The target is a DUF192 domain-containing protein from Methylacidiphilum caldifontis: MLIIFIFFFPWLIKGEESVRTVTLVGKLPYQRLLAEVVWKSEDLRRGLMYREKLPEDRGMLFVLPYEQKAVFWMKNTRIPLSIAFMDKTGMILEIYSMKPFDLTPLPSRSSSVKFALEVNEGWFQRHKITAGDQLNPLDISWDKLLNLLTSN

The starting design is a 71-residue minibinder: MEYEIKNLKYDNKDIKLKVKKIAETEDNIFYIVIDDDDDDDDDIFLMISKEDGKEKYYLFDPGGVLLYEFE

Computed backbone of the complex, before any changes:
Amino acid sequence: MLIIFIFFFPWLIKGEESVRTVTLVGKLPYQRLLAEVVWKSEDLRRGLMYREKLPEDRGMLFVLPYEQKAVFWMKNTRIPLSIAFMDKTGMILEIYSMKPFDLTPLPSRSSSVKFALEVNEGWFQRHKITAGDQLNPLDISWDKLLNLLTSN
Amino acid sequence: MEYEIKNLKYDNKDIKLKVKKIAETEDNIFYIVIDDDDDDDDDIFLMISKEDGKEKYYLFDPGGVLLYEFE
């Protein structure tokens, strides 16, 4: 009986890719967000396009393949958003607001961006999060999370 | 619709890109790169950034992944 294989690799049994989420946390109890995680080129391009709404405690974490100068825009995006550009340690480098449907690209000032986090407009301010603050995955390190995404 | 030709140097090669400007800010000019094939929607982006008195060139894929960085 081969039940052991099933217990260790449930997603391999399904044979399909799945969307992943991660809870991100800061220093204070209310600094908590359930983020959809996107890292594949097609998903990075789509982002939150065409979505009607985003719950206050939800967001999208964009995982770039390497540290880079990032660029984002609001093509086909009706949800008013704030974006944080983050380095590979999860430190917030820069925070901006983005207007719905604005086609003007928004580049980061930093060349060390590994993550971008999109949330409802004003979410960072409402949760007292600023540049220099740290966000981390709940119960897992950034390195372990990244290894999980790339081992698909 | 107006197009420009940008001459870039990459790895000792001259590269010519056909581009259309989509935005300009004080420090940055943004273009989409025009492919002669009619495979639209998956545009590569060129950003020309004014940094420290110099122009720096960045190419991004449609998802915002940095492909190349030039001087």

The site combines the target's helical residues S41, L44 and R45 with two loop stretches, P65 to K75 and L103 to P107. The binder's strands rest against these loops, while its own loop at positions 64 to 66 makes backbone hydrogen bonds to target Y66 and Q68. All structures and binding changes here are computed, with none measured in the lab. Each variant is compared with the parent sequence, meaning the best design so far.

## E55I

Would one expect E55I to bind less well than the parent sequence? No, better binding is predicted, and the replacement is kept. It trades a charged side chain for a hydrophobic one in a binder loop. Neither holds a steady contact with the target, so the interface does not explain the gain.

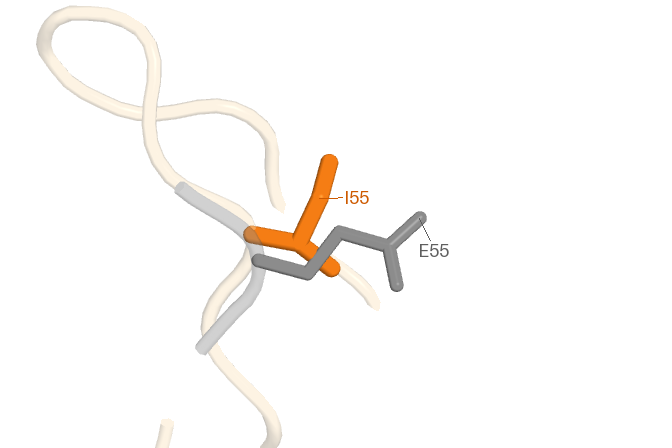
Binder replacement E55I, with the old side chain gray and the new one orange; target residues, blue in these close-ups, are too distant to appear. Each close-up shows one of several predicted models, with close polar atoms joined by dashes; a bond that most other predictions lack is treated as absent in the text.

## E51M, F60E and L67Y

Are E51M, F60E and L67Y worth adopting? No, predicted binding falls sharply. In the parent sequence, E51 forms a salt bridge with target K69, F60 packs against target V71, and L67 grazes target Y66. The variant has no reliable pose to inspect. A carboxylate beside a valine is a plausible problem, but the three effects cannot be separated.

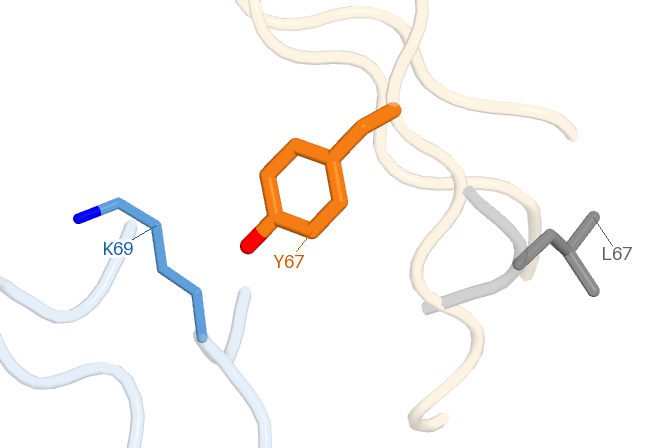
L67Y near target K69, with the variant laid onto the earlier pose.

## P62Y, V65W and L66H

Where does a variant with P62Y, V65W and L66H stand? Behind the parent sequence in predicted binding. Y62 hydrogen-bonds to the backbone of target V71, and the large W65 reaches target S41, L44, L64, P65 and F72, with a backbone bond to Q68. However, H66 loses the backbone bonds that L66 makes to target Y66 and Q68. The broader packing may not compensate for that lost anchor.

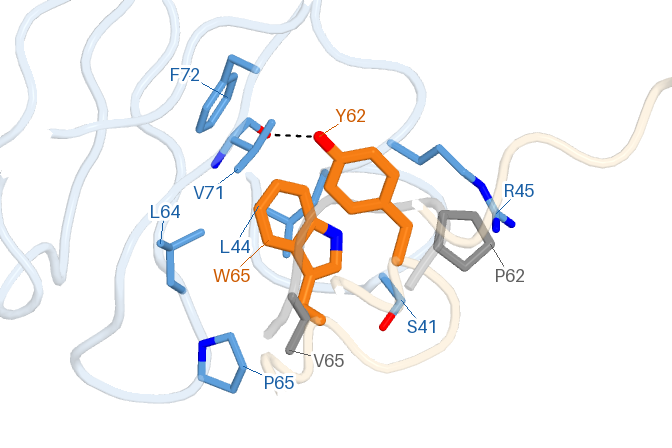
V65W and P62Y among target S41, L44, R45, P65, V71 and F72.

## F30H, M47R and L66D

Should we anticipate weaker binding from F30H, M47R and L66D? Yes, much weaker, and the model finds no convincing pose. All three put polar groups where hydrophobic ones meet the target: F30 on its P105 and P107, M47 on its K69 and P107, and L66 on its Q68. Lost nonpolar packing is a likely cause, and arginine may also repel target K69.

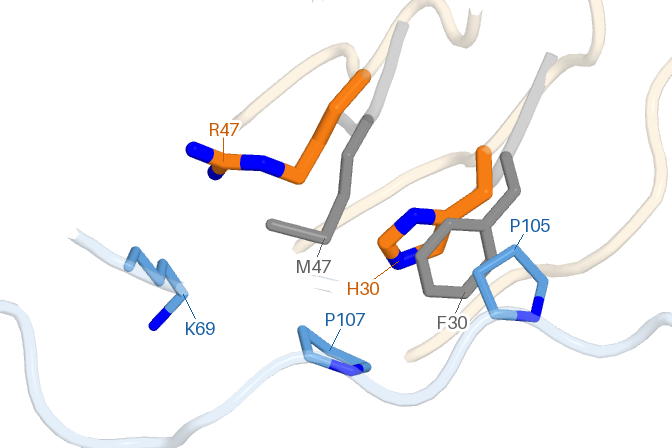
F30H and M47R beside target K69, P105 and P107.

## N28E, Y58K and V65I

Would N28E, Y58K and V65I be worth keeping? No, computed binding drops steeply, and the pose becomes uncertain. In the parent sequence, N28 brushes target P107, Y58 lies against target K69, and V65 contacts target P65 and Y66. Replacing an aromatic ring with a positive charge next to a lysine looks unfavorable, though the other replacements may contribute.

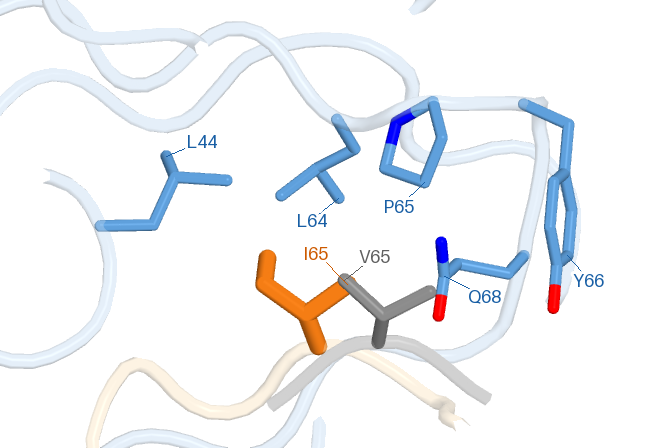
V65I near target L44, L64, P65, Y66 and Q68.

## Y3I, D14S and I55E

How do Y3I, D14S and I55E compare with the parent sequence? They are predicted to be level with it and are not kept. None of these positions steadily touches the target, although binder D41 gains a salt bridge to target K75. Restoring E55 carries no evident cost in this company, which cautions against treating isoleucine there as essential.

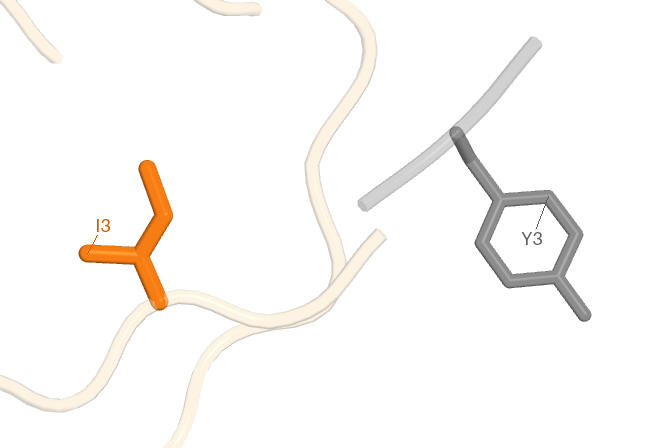
Y3I, with the old binder laid onto the new pose and no target residue close enough to draw.

## N28F, F30Y and L67Y

Would one expect N28F, F30Y and L67Y to weaken binding? Yes, a large loss is predicted, with no dependable pose. N28 and L67 only skim the target, so their aromatic replacements might crowd it. F30Y adds a hydroxyl to the ring that sits on target P105 and P107, where it may lack a partner. No single cause is established.

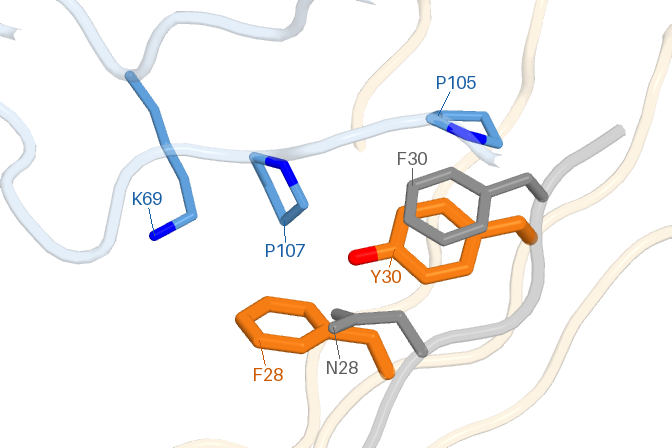
F30Y and N28F near target K69, P105 and P107.

## N28M, P62G and L66R

Is there a case for adopting N28M, P62G and L66R? No, modelled binding declines greatly. M28 packs against target P107, and R66 keeps the backbone bonds to target Y66 and Q68. But leucine's packing on Q68 disappears, as do the contacts of binder A23 with target T104 and binder V65 with target Y66. Glycine in place of proline may also loosen the loop.

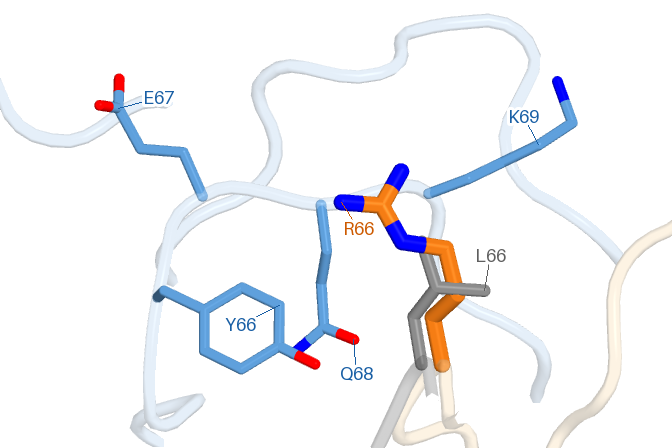
L66R alongside target Y66, E67, Q68 and K69.

## G64H

Where does G64H rank? Behind the parent sequence in predicted binding. Histidine preserves glycine's backbone bond to target Q68, adds a hydrogen bond to the backbone of target V71, and packs against target F72. Binder F60 also gains contact with target K69 and A70. These additions do not explain the decline; one possibility is that the loop strains to accommodate a side chain.

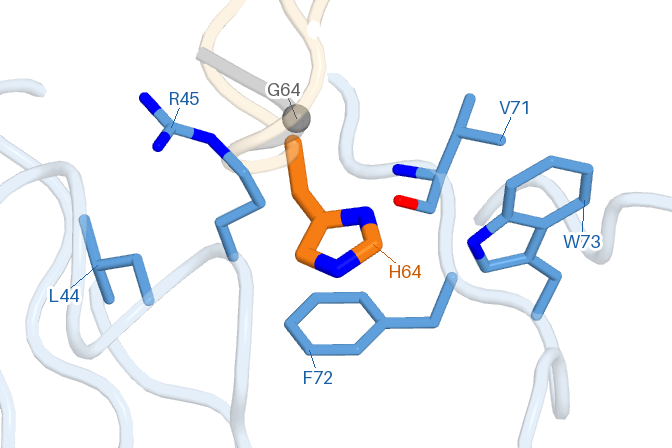
G64H among target L44, R45, V71, F72 and W73.

## F45I, E51M and G64H

Would one anticipate poorer binding from F45I, E51M and G64H together? No, the prediction improves, and all three enter the parent sequence.

The smaller, branched I45 keeps phenylalanine's contact with target W73 and adds P105. M51 exchanges the salt bridge to target K69 for packing on P107 and R109. H64 now hydrogen-bonds to the backbones of both target L44 and V71. Binder D43 also pairs with target K75, while binder D42 lets go of target R45. Since G64H alone is unfavorable, the gain appears to need one or both of its companions.

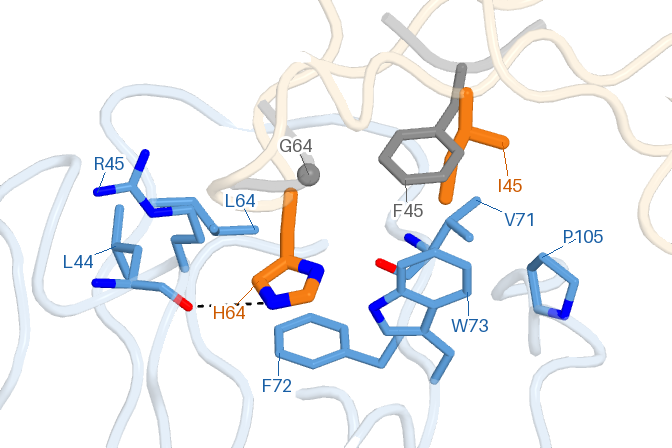
G64H and F45I with target L44, R45, V71, F72, W73 and P105.

## I22F, I45L and D52E

Are I22F, I45L and D52E worth keeping? Not especially: predicted binding hardly moves, and the parent sequence stays. F22 holds target P105 but loses W73, while L45 retains both and adds V71. E52 gives up a faint contact with target K69, and the bridge from binder D43 to target K75 disappears. This patch seems to tolerate some reshuffling of hydrophobic side chains.

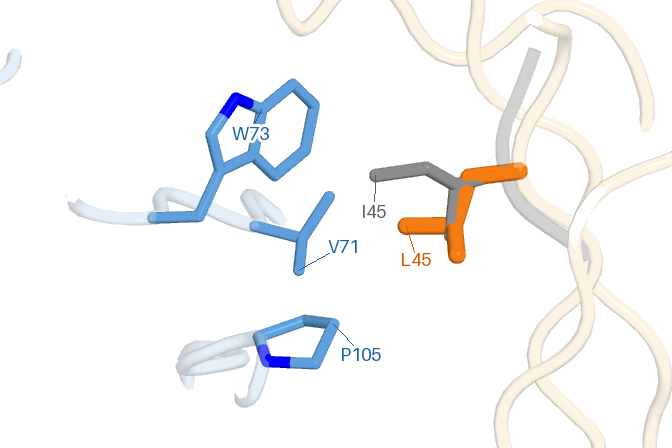
I45L against target V71, W73 and P105.

## E26K, D42T and Y57T

Where do E26K, D42T and Y57T place the design? Ahead in predicted binding, so all three carry forward. None steadily contacts the target before or after. Elsewhere, binder I32 gains packing on target W73, and binder F60 loses its contact with target K69. Any benefit is presumably indirect, perhaps through the binder's shape or reduced negative charge.

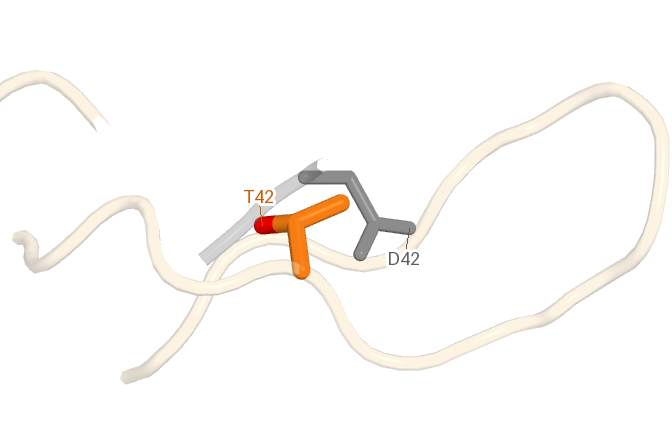
D42T, with no target residue near enough to be shown.

## K20R, D43E and K50R

Should we expect K20R, D43E and K50R to bind less well? No, comparable binding is anticipated, and they are not adopted. Each preserves its charge, and positions 20 and 50 remain without steady target contacts. Like aspartate, E43 bridges to target R45 and K75 and rests against W73, suggesting that the acid matters more than its length.

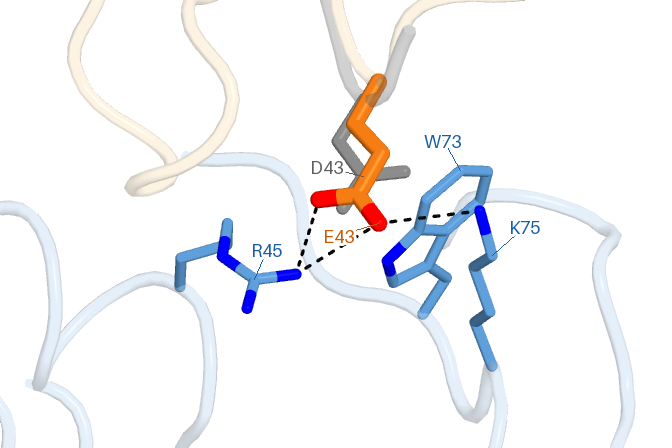
D43E with target R45, W73 and K75.

## A23L, M47F and Y58Q

Would A23L, M47F and Y58Q earn a place? No, predicted binding is far weaker. Although larger than alanine, L23 makes only marginal contact with target T104. F47 keeps methionine's contacts with target K69 and P107, but Q58 scarcely reaches K69. Losing the tyrosine ring could matter, as could extra bulk at 23 and 47 shifting the binder's strands.

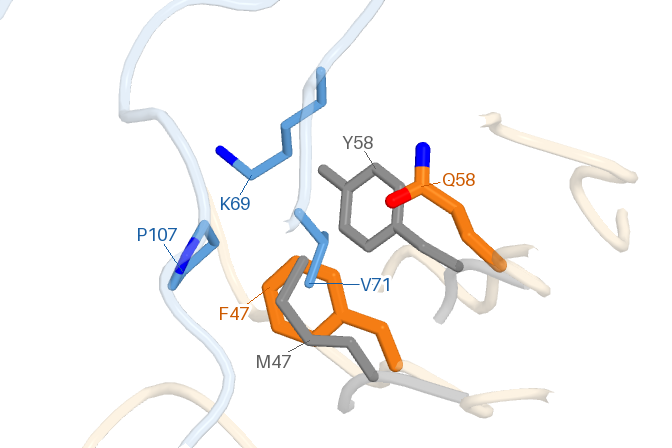
M47F and Y58Q near target K69, V71 and P107.

## E24Q, L67I and E69Q

How does a variant with E24Q, L67I and E69Q fare? Level with the parent sequence in the prediction, so it is set aside. The two neutralized binder acids have no steady target partners, and I67 grazes target Y66 just as leucine does. These peripheral positions appear to accept conservative replacements.

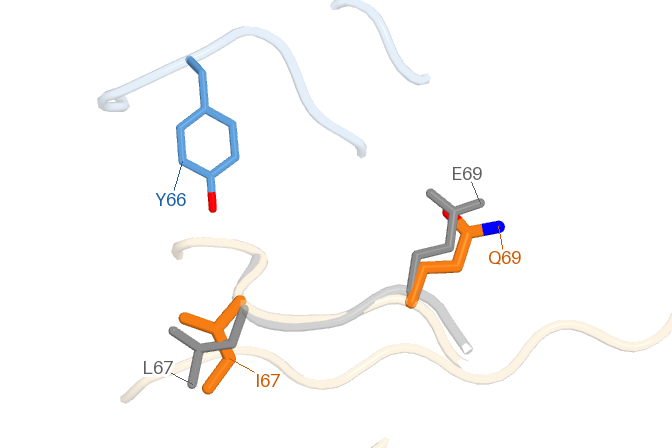
L67I and E69Q, shown with target Y66.

## D43I, P62Y and V65H

Would one expect weaker binding from D43I, P62Y and V65H? Yes, the predicted loss is large. Isoleucine cannot form aspartate's salt bridges to target R45 and K75. Y62 spreads across target R45, M49 and W73, and H65 gains target S41 and L44 but loses Y66. Binder I22 and I32 both leave target W73. The new contacts seem a poor exchange for charge pairing and hydrophobic fit.

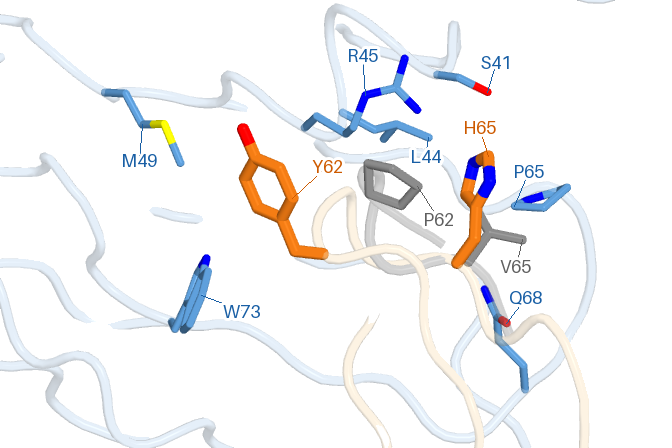
V65H and P62Y among target S41, L44, R45, M49, P65 and W73.

## Y58W

Is Y58W worth adopting? No, computed binding deteriorates sharply. Tryptophan still packs against target K69, and binder H64 even gains contact with target F62, so the contacts do not account for the loss. With only one replacement, the result suggests that aromatic character is not enough here: tyrosine's size or hydroxyl may matter.

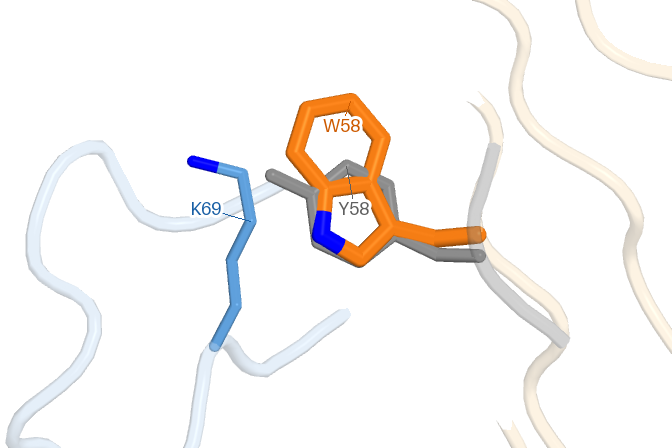
Y58W beside target K69.

## What the target wants

The best design carries E26K, D42T, F45I, E51M, E55I, Y57T and G64H. It has a confidently modelled interface and is predicted to bind far better than the starting design.

Its sequence is: MEYEIKNLKYDNKDIKLKVKKIAETKDNIFYIVIDDDDDDDTDIILMISKMDGKIKTYLFDPGHVLLYEFE

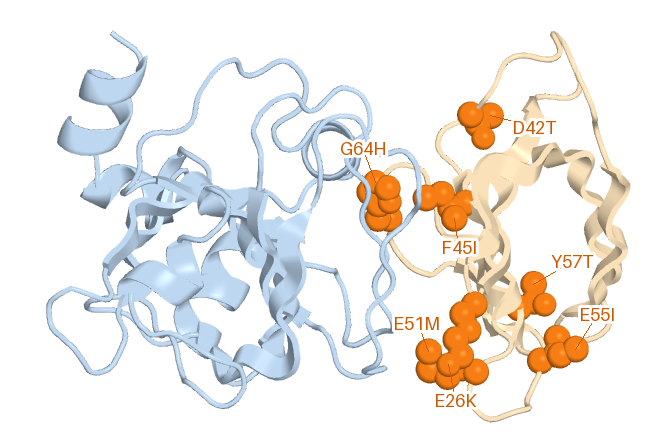
The final complex, with the target pale blue, the binder pale orange and side chains that differ from the start as orange spheres.

The predictions favor a hydrophobic binder face over target W73, P105 and P107, built from I22, F30, I32, M47 and isoleucine or leucine at 45. Next to it, they favor a small A23 against target T104, F60 against target A70 and V71, and tyrosine at 58 against target K69. Binder position 43 suits either aspartate or glutamate, facing target R45 and K75.

In the binder loop, the preferred arrangement keeps P62, V65 and L66, with backbone bonds to target Y66 and Q68. Histidine at 64 adds a bond to the backbone of target V71, but is favored only in the company of F45I and E51M.

The predictions discourage tryptophan at 58, charges on the hydrophobic face, and bulkier residues at 62 and 65. Only the first is isolated by a single replacement; the others are inferred from combinations. Throughout, extra contacts alone are a poor guide to better predicted binding.